# A nanobody at a strand and its flanking loops

An aspartate sat in the middle of the site, a charged residue among a proline, isoleucines and phenylalanines. It belonged to our target, a bacterial sequence annotated as Chordopoxvirus fusion protein, possibly a single domain of it.

Target: MLNTLSIAETQKRTEELLLRLSENQRDMRKELKETRKQVGGLSMTVGYGLEDRAYKAMPGLLQRDFGIEVTSRLTRKFVRDNKGSDIEINIVGDGLRKNQKILIAGESKSQLSKNDIDRFIKKKLNRLEGIFPDIFPVLITFMIAQPDVEDYAKEKGIALYYSYDL

Starting nanobody: QVQLQESGGGLVQAGGSLRLSCTTSGFTSGLNVVSWFRQAPGEEREFVGAIKVSSGATYYADSVKGRFTISRDNAKNTFYLQMNSLKTEDTAVYYCAATNMFVTSESFMQYWGQGTQVTVSS

Folding the sequences together gives this model.
Amino acid sequence: MLNTLSIAETQKRTEELLLRLSENQRDMRKELKETRKQVGGLSMTVGYGLEDRAYKAMPGLLQRDFGIEVTSRLTRKFVRDNKGSDIEINIVGDGLRKNQKILIAGESKSQLSKNDIDRFIKKKLNRLEGIFPDIFPVLITFMIAQPDVEDYAKEKGIALYYSYDL
Amino acid sequence: QVQLQESGGGLVQAGGSLRLSCTTSGFTSGLNVVSWFRQAPGEEREFVGAIKVSSGATYYADSVKGRFTISRDNAKNTFYLQMNSLKTEDTAVYYCAATNMFVTSESFMQYWGQGTQVTVSS
């Protein structure tokens, strides 16, 4: 009888602790989700600031480094892709090199990795194939995530600028 | 270092067909575009067509659209220019060229073959 009551009291306390732990885990997941949302929002705001600087600086840089004359305002706009869907290109405008038309297409990353380069190619550049035969891709960043990111960008035919070049 | 070699040129009757090959060797990873150009005597070199290596998307000059087709052999690092319904105006030296850039135009080509002569007789 006494052992039975003691067991019942221990089971009740254990159930209460498990419920409290479950509630704490749910609360921590909710806080983590909100923190991730806030970090994502801050990262996006930093990227927009870097792109705004790029709009003004890129015409001079592209002429200096590649002989590309930028002939339209560089802006963010939606472009129809090769499957009829709209995609947003964060830095886009028209250029000329040796009297041949070229589309300037780019974006920024706060910290650039090789995976970011692959994603830019897959999610943006490849979707413009069939629409724009000549694309000059550009990435802009504060810093690279791995030592070989510059070589990787060059191997992939993508121009890379740092924030301090702007 | 990337090397390009054209082959398959020759003499062909008007209305005939000919297939050119461009064999690539060396460090070919990262090539994004292979383009074909041609140059008739006394004229500027002109764009014929191009293929985007990763997607297979193709582009053609208006003068050859519907008659010429670009393809690749995935196993051999070889690119083809199939030329059908040939005209005397197609007589030229044909060049293949390649770049790791995302451009088809001549000024961005990094690697060039030596060219192969195509002569279309009437």
């Amino acid at each position: 009888m006494l052992n039975t009551l003691s067991i019942a009291e221990t089971q009740k306390r254990t159930e209460e602790l498990l419920l409290r732990l479950s509630e704490n885990q749910r609360d921590m997941r909710k806080e983590l989700k909100e923190t991730r949302k806030q970090v994502g929002g801050l990262s996006m705001t930093v990227g927009y600031g870097l792109e705004d600087r790029a709009y003004k600086a890129m015409p001079g840089l592209l002429q200096r480094d590649f002989g590309i004359e930028v002939t339209s305002r560089l802006t963010r706009k939606f472009v129809r892709d090769n499957k009829g869907s709209d995609i947003e290109i964060n830095i886009v405008g028209d250029g000329l090199r040796k009297n041949q038309k070229i589309l300037i297409a780019g974006e920024s990353k706060s910290q650039l990795s090789k995976n970011d380069i692959d994603r830019f190619i897959k999610k943006k550049l490849n979707r413009l194939e069939g629409i724009f035969p000549d694309i000059f891709p550009v990435l802009i960043t504060f810093m690279i995530a791995q030592p070989d990111v510059e070589d990787y960008a060059k191997e992939k035919g993508i121009a890379l600028y740092y924030s301090y070049d702007l | 270092q990337v090397q390009l070699q054209e082959s398959g040129g020759g003499l062909v009757q008007a209305g005939g067909s000919l297939r050119l090959s461009c064999t690539t060797s060396g460090f070919t990873s990262g090539l994004n575009v292979v383009s074909w150009f041609r140059q008739a005597p006394g004229e500027e070199r002109e764009f014929v067509g191009a293929i985007k290596v990763s997607s297979g998307a193709t582009y053609y000059a208006d003068s050859v659209k519907g008659r010429f087709t670009i393809s690749r052999d995935n196993a051999k690092n070889t690119f083809y220019l199939q030329m059908n319904s040939l005209k005397t105006e197609d007589t030229a030296v044909y060049y293949c060229a390649a770049t790791n850039m995302f451009v088809t135009s001549e000024s961005f080509m990094q690697y060039w073959g030596q060219g192969t002569q195509v002569t279309v007789s009437s």

Structures and outcomes alike were computed, not measured, with each change judged by how a structure prediction model scored the interface. Residues were numbered sequentially along each chain, without an antibody scheme.

At the start, the binder's CDR3 lay along the target strand from Asp134 to Pro137. CDR2 met the preceding loop, Glu129 to Pro133, and CDR1 reached target Lys156. Each mutant was made from the running best and compared with it.

## CDR3 along the strand

Ala57Gln/Val103Lys was predicted to be very harmful. Binder Ala57 had only grazed target Gly130, while Val103 had rested against target Ile102 and Asp134. The mutant could not be placed with confidence, leaving no new contacts to read. A long, charged lysine may have fitted poorly despite the nearby aspartate, but either change could have been responsible.

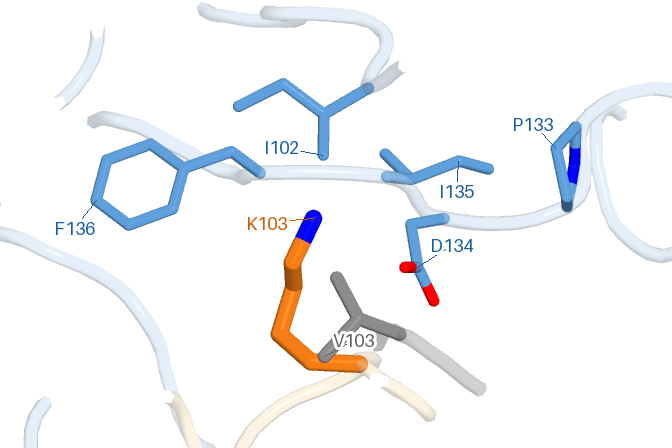
Val103Lys is shown with the old side chain gray, the new one orange, and target Ile102 and Pro133 to Phe136 blue. Only one of the repeated predictions is pictured each time, with dashes for its possible hydrogen bonds; the text counts only contacts that most of the models share.

Phe108Trp gave a better predicted binder and became the running best. The phenylalanine had lain against target Ile68, Arg97, Ile102 and Phe136. Tryptophan kept these neighbours and also reached Phe66, so its larger ring probably covered this mostly hydrophobic patch more fully.

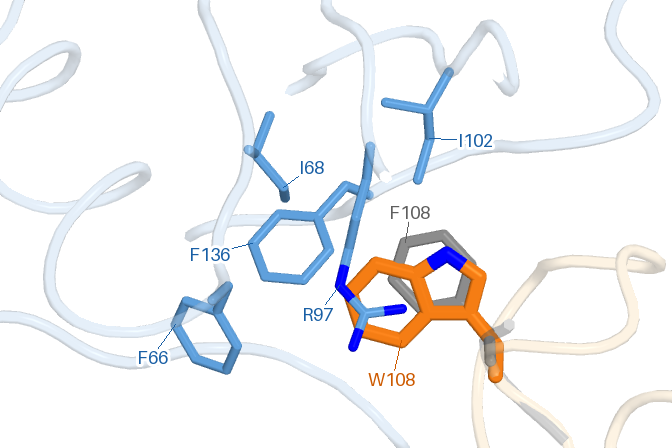
Phe108Trp is shown among target Phe66, Ile68, Arg97, Ile102 and Phe136.

## CDR2, the Glu129 loop and the adjoining strand

Ser55Thr/Trp108Phe was inferior by the score. Binder Ser55 had hydrogen-bonded to target Glu129, whereas threonine merely touched it, and the restored phenylalanine lacked tryptophan's contacts with target Phe66 and Ile68. Undoing the previous gain plausibly explained the decline, though the threonine's share was unknown.

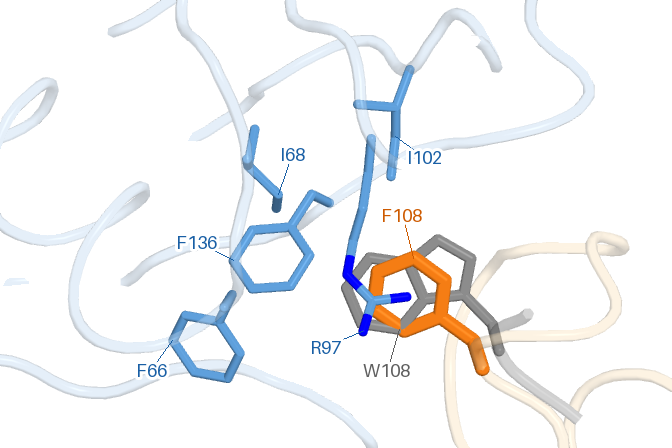
Trp108Phe appears beside target Phe66, Ile68, Arg97, Ile102 and Phe136.

Lys52Tyr/Ser55Thr was predicted to be helpful, and both changes were carried forward. Like the lysine, binder Tyr52 leaned on target Glu129 and hydrogen-bonded to the backbone of Pro133. This time Thr55 kept the bond to Glu129 while nestling against it and target Asn126. Binder Tyr59 and Ser105 gained bonds to target Phe132 and Asp134, respectively, although some contacts elsewhere lapsed. The pair may have seated CDR2 more snugly, but neither change could be credited alone.

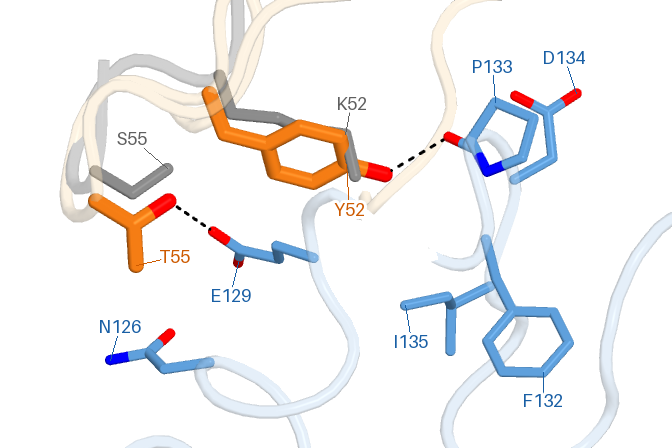
Lys52Tyr/Ser55Thr is drawn with target Asn126, Glu129 and Phe132 to Ile135.

With Tyr52Lys/Thr104Pro came a far poorer predicted binder. Lys52 formed a salt bridge with target Glu129 but lacked the tyrosine's bond to Pro133. Binder Thr104 had hydrogen-bonded to target Asp134 through both backbone and side chain; proline, with neither an amide hydrogen nor a hydroxyl, only rested there. The backbone bond between binder Phe102 and target Ile135 also vanished, suggesting that the pairing with the strand had been disturbed.

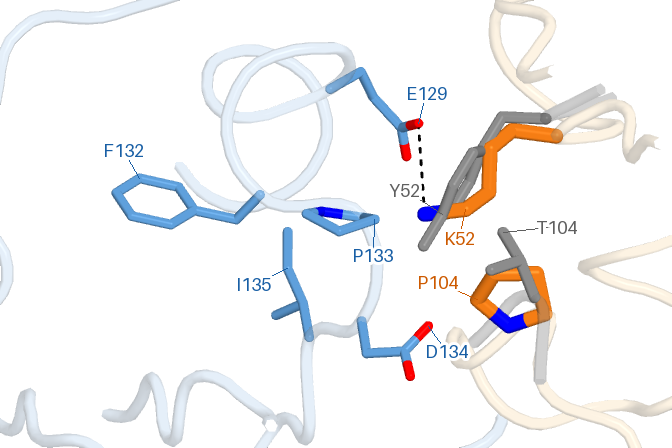
Tyr52Lys/Thr104Pro is shown near target Glu129 and Phe132 to Ile135.

## Around target Phe136 and Asp134

Met101Trp was predicted to be harmless, but brought no clear gain and was not kept. Methionine had touched target Phe136, and tryptophan extended to Phe66, Gly157 and Ile158 as well. CDR1 gained hydrogen bonds, while binder Asn100 lost its bond to target Lys154 and Thr104 its contact with target Pro133. Gains and losses may have cancelled.

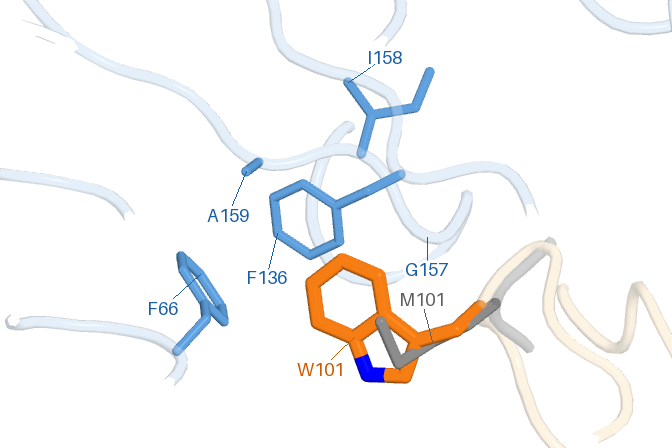
Met101Trp appears among target Phe66, Phe136 and Gly157 to Ala159.

Met101Trp/Val103Ala was superior by the score and became the running best. Binder Trp101 covered target Phe66, Phe136 and Gly157, and Ala103 touched target Asp134 as valine had. Binder Ser54 also gained a hydrogen bond to target Asn126. Since tryptophan alone had been neutral, alanine made the difference, at least in its company. Perhaps the smaller side chain let CDR3 settle more comfortably, though its own contacts did not show why.

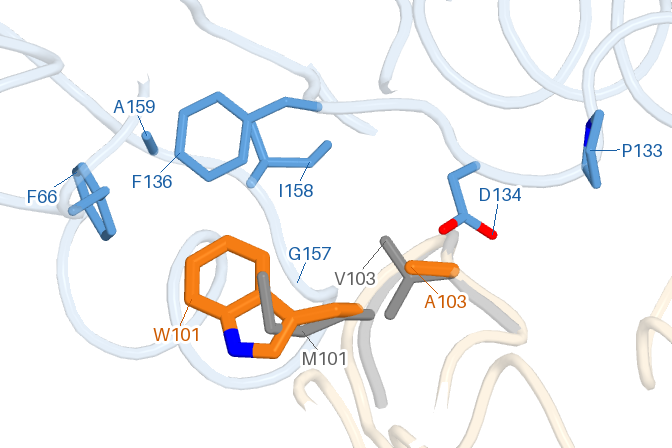
Met101Trp/Val103Ala is drawn with target Phe66, Pro133, Asp134, Phe136 and Gly157 to Ala159.

## The backbone of the Glu129 loop

Tyr52Pro/Tyr59Val was predicted to be harmful. Binder Tyr59 had lain across the target loop, hydrogen-bonding to the backbones of Gly130, Ile131 and Phe132, whereas the short valine made no lasting contact. Pro52 still touched target Glu129 but lost the bond to Pro133. Either the missing contacts or proline's constraint on CDR2 could have mattered.

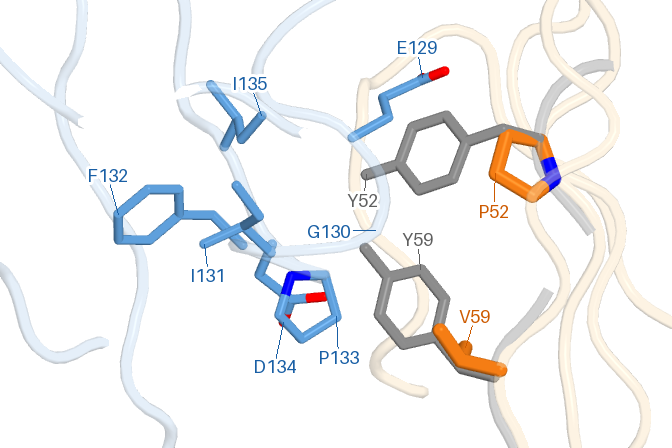
Tyr52Pro/Tyr59Val is shown along target Glu129 to Ile135.

## The Leu125 pocket and the Glu155 rim

Phe102Leu/Ser107Pro made a poorer predicted binder. Binder Phe102 had sat among target Ile121, Leu125, Ile135 and Pro137. Leucine preserved the backbone bond to Ile135 but touched Glu129 in place of Ile121. Binder Pro107 kept a backbone bond to target Arg97 and met Lys98 and Gln100, yet lacked serine's side-chain bond to the arginine. Looser pocket filling and the lost bond were both plausible causes.

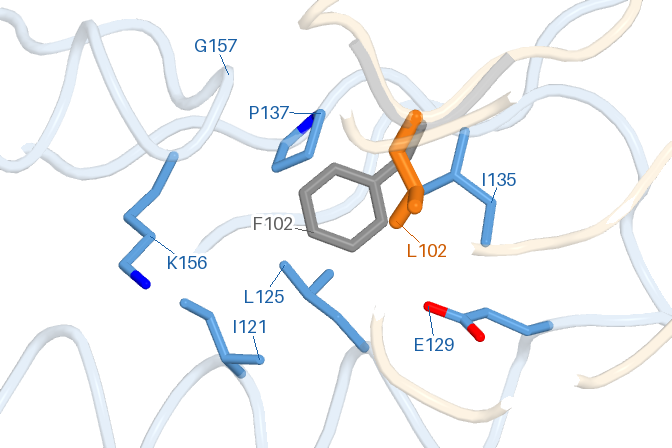
Phe102Leu appears with target residues including Ile121, Leu125, Glu129, Ile135 and Pro137.

Phe27Lys/Asn100Asp came out inferior by the score. Binder Phe27 had rested on target Glu155, and lysine found no stable partner despite its complementary charge. Binder Asn100 had hydrogen-bonded to the Glu155 backbone, while aspartate only brushed that region. Unlike asparagine, a charged aspartate side chain cannot donate a hydrogen bond, and the nearby glutamate may also have repelled it.

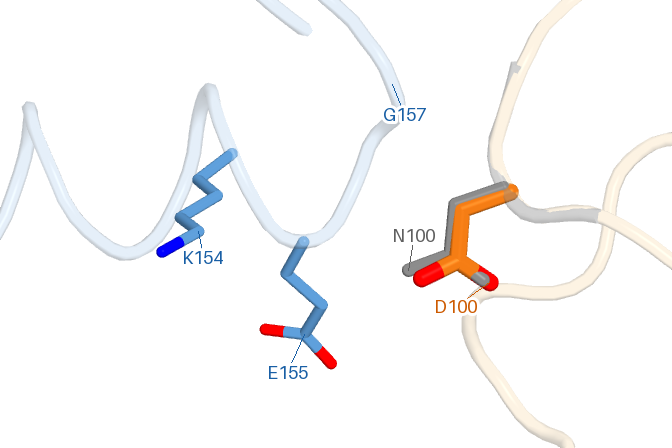
Asn100Asp is drawn beside target Lys154, Glu155 and Gly157.

Phe102Tyr was about level by the score, so phenylalanine stayed. Tyrosine retained target Leu125, Ile135 and Pro137, along with the backbone bond, and exchanged Ile121 for Glu129. Reaching Ile121 therefore seemed dispensable, at least with an aromatic ring in the pocket.

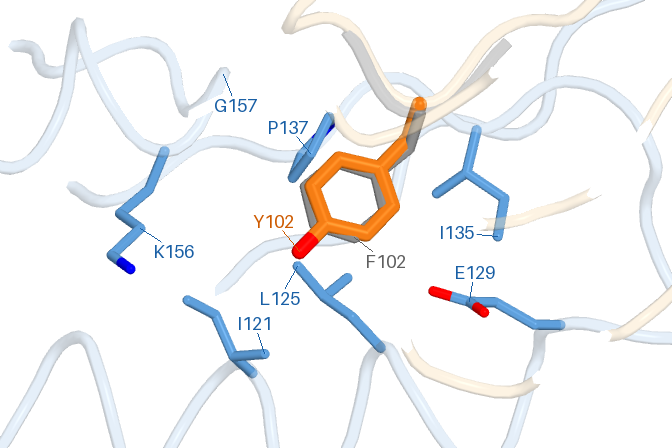
Phe102Tyr is shown with target residues including Ile121, Leu125, Glu129, Ile135 and Pro137.

## The strand and its surroundings

For Phe27Leu/Thr104Asn, the predicted effect was harmful. Leucine lost the ring's contact with target Glu155. Binder Asn104 kept the backbone bond to target Asp134 and added one to Pro133, but did not replace the bond from threonine's hydroxyl to Asp134. Binder Tyr59 also let go of target Gly130. The ring, the hydroxyl or both may have been missed.

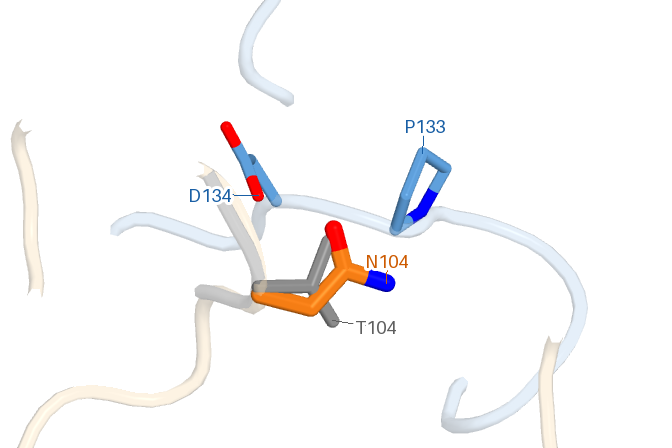
Thr104Asn appears next to target Pro133 and Asp134.

Asn100Trp/Ala103Asn was far inferior by the score. Binder Asn100 had bonded to the backbone of target Glu155, and Ala103 had sat against target Asp134. Both replacements were bulkier, so crowding was a reasonable guess, but the model produced no reliable arrangement in which to check it.

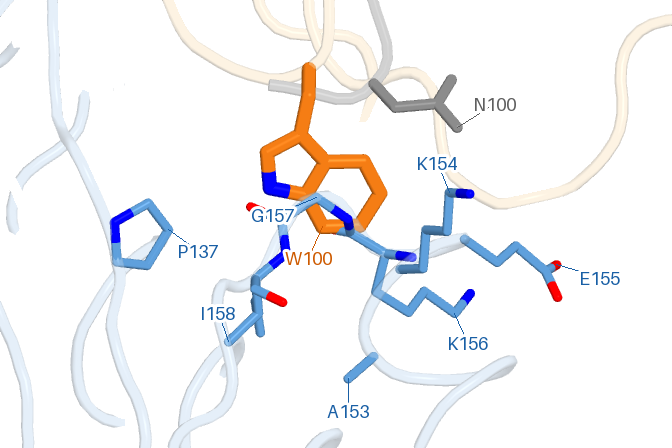
Asn100Trp, with the mutant laid onto the earlier design's pose, is shown near target Pro137 and Ala153 to Ile158.

Phe102Ile yielded a poorer predicted binder. The binder's new isoleucine touched the same target residues as leucine and tyrosine had, and kept the backbone bond to Ile135. Those partners alone could not explain the result; a flat ring probably filled the pocket better than a branched chain. As in the leucine mutant, binder Ala57 lost target Glu129 and Tyr59 lost target Gly130, hinting at a shift that reached CDR2.

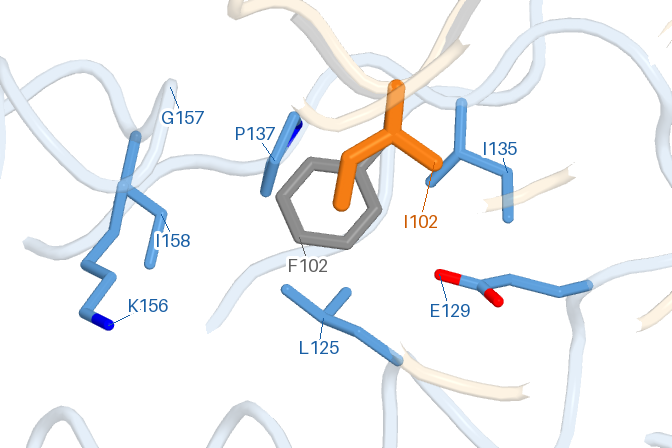
Phe102Ile is drawn with target residues including Leu125, Glu129, Ile135 and Pro137.

Tyr52Ala/Trp101His was predicted to be harmless, and the running best stood. Binder Ala52 still touched target Glu129 but lost the bond to Pro133, and His101 held none of tryptophan's contacts. New hydrogen bonds from binder Asn100, Thr104 and Ser105 to target Lys154, Pro133 and Asp134, respectively, may have compensated. Neither large side chain appeared essential.

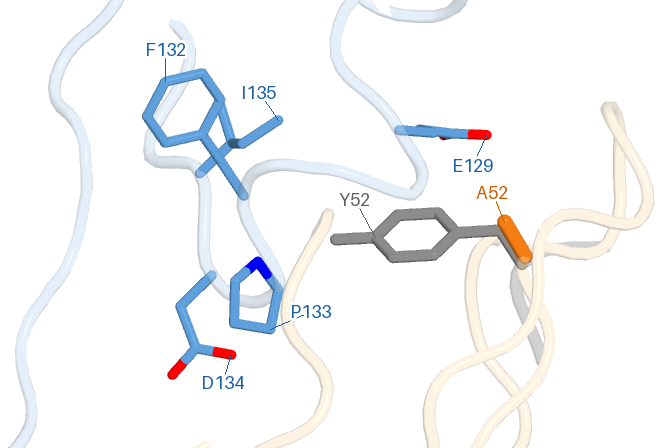
Tyr52Ala is shown beside target Glu129 and Phe132 to Ile135.

## The whole interface

The overall best carried Lys52Tyr/Ser55Thr/Met101Trp/Val103Ala/Phe108Trp. It was a far better predicted binder than the start, with a confidently modelled interface.

Final nanobody: QVQLQESGGGLVQAGGSLRLSCTTSGFTSGLNVVSWFRQAPGEEREFVGAIYVSTGATYYADSVKGRFTISRDNAKNTFYLQMNSLKTEDTAVYYCAATNWFATSESWMQYWGQGTQVTVSS

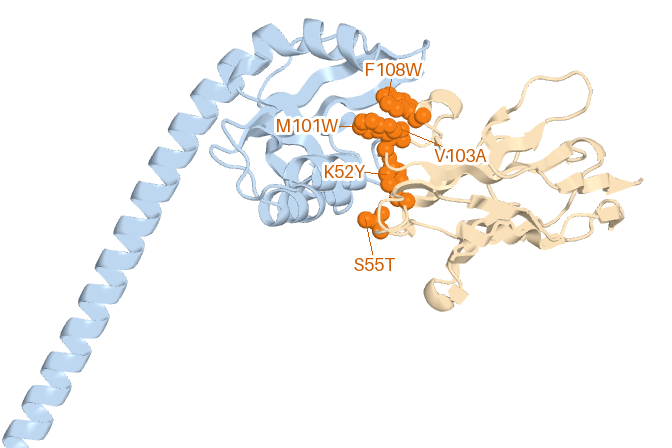
The whole final complex is shown with the target pale blue, the binder pale orange and the side chains that differ from the start as orange spheres.

So what did this target want? The predictions favored a CDR3 paired with the target strand and anchored by aromatic rings: phenylalanine or tyrosine at binder position 102, in the Leu125 pocket, and tryptophan at 108, over target Ile68 and Phe136. They preferred a small alanine at 103 alongside Trp101, though position 101 itself was tolerant.

Paired changes gave less certain support for the binder's hydrogen-bonding residues: Thr104 at target Asp134, Ser107 at Arg97, Asn100 at Glu155, and Thr55 and Tyr59 along the Glu129 loop. The same caution applied to keeping a ring at binder position 27, while position 52 did not always need one.

The predictions disfavored branched aliphatic side chains at binder position 102, and mutants that put proline at 52, 104 or 107. Those with proline at 104, lysine at 103, or tryptophan at 100 with asparagine at 103 fared worst, which argued for preserving the hydrogen bonds along the strand and not crowding its aspartate.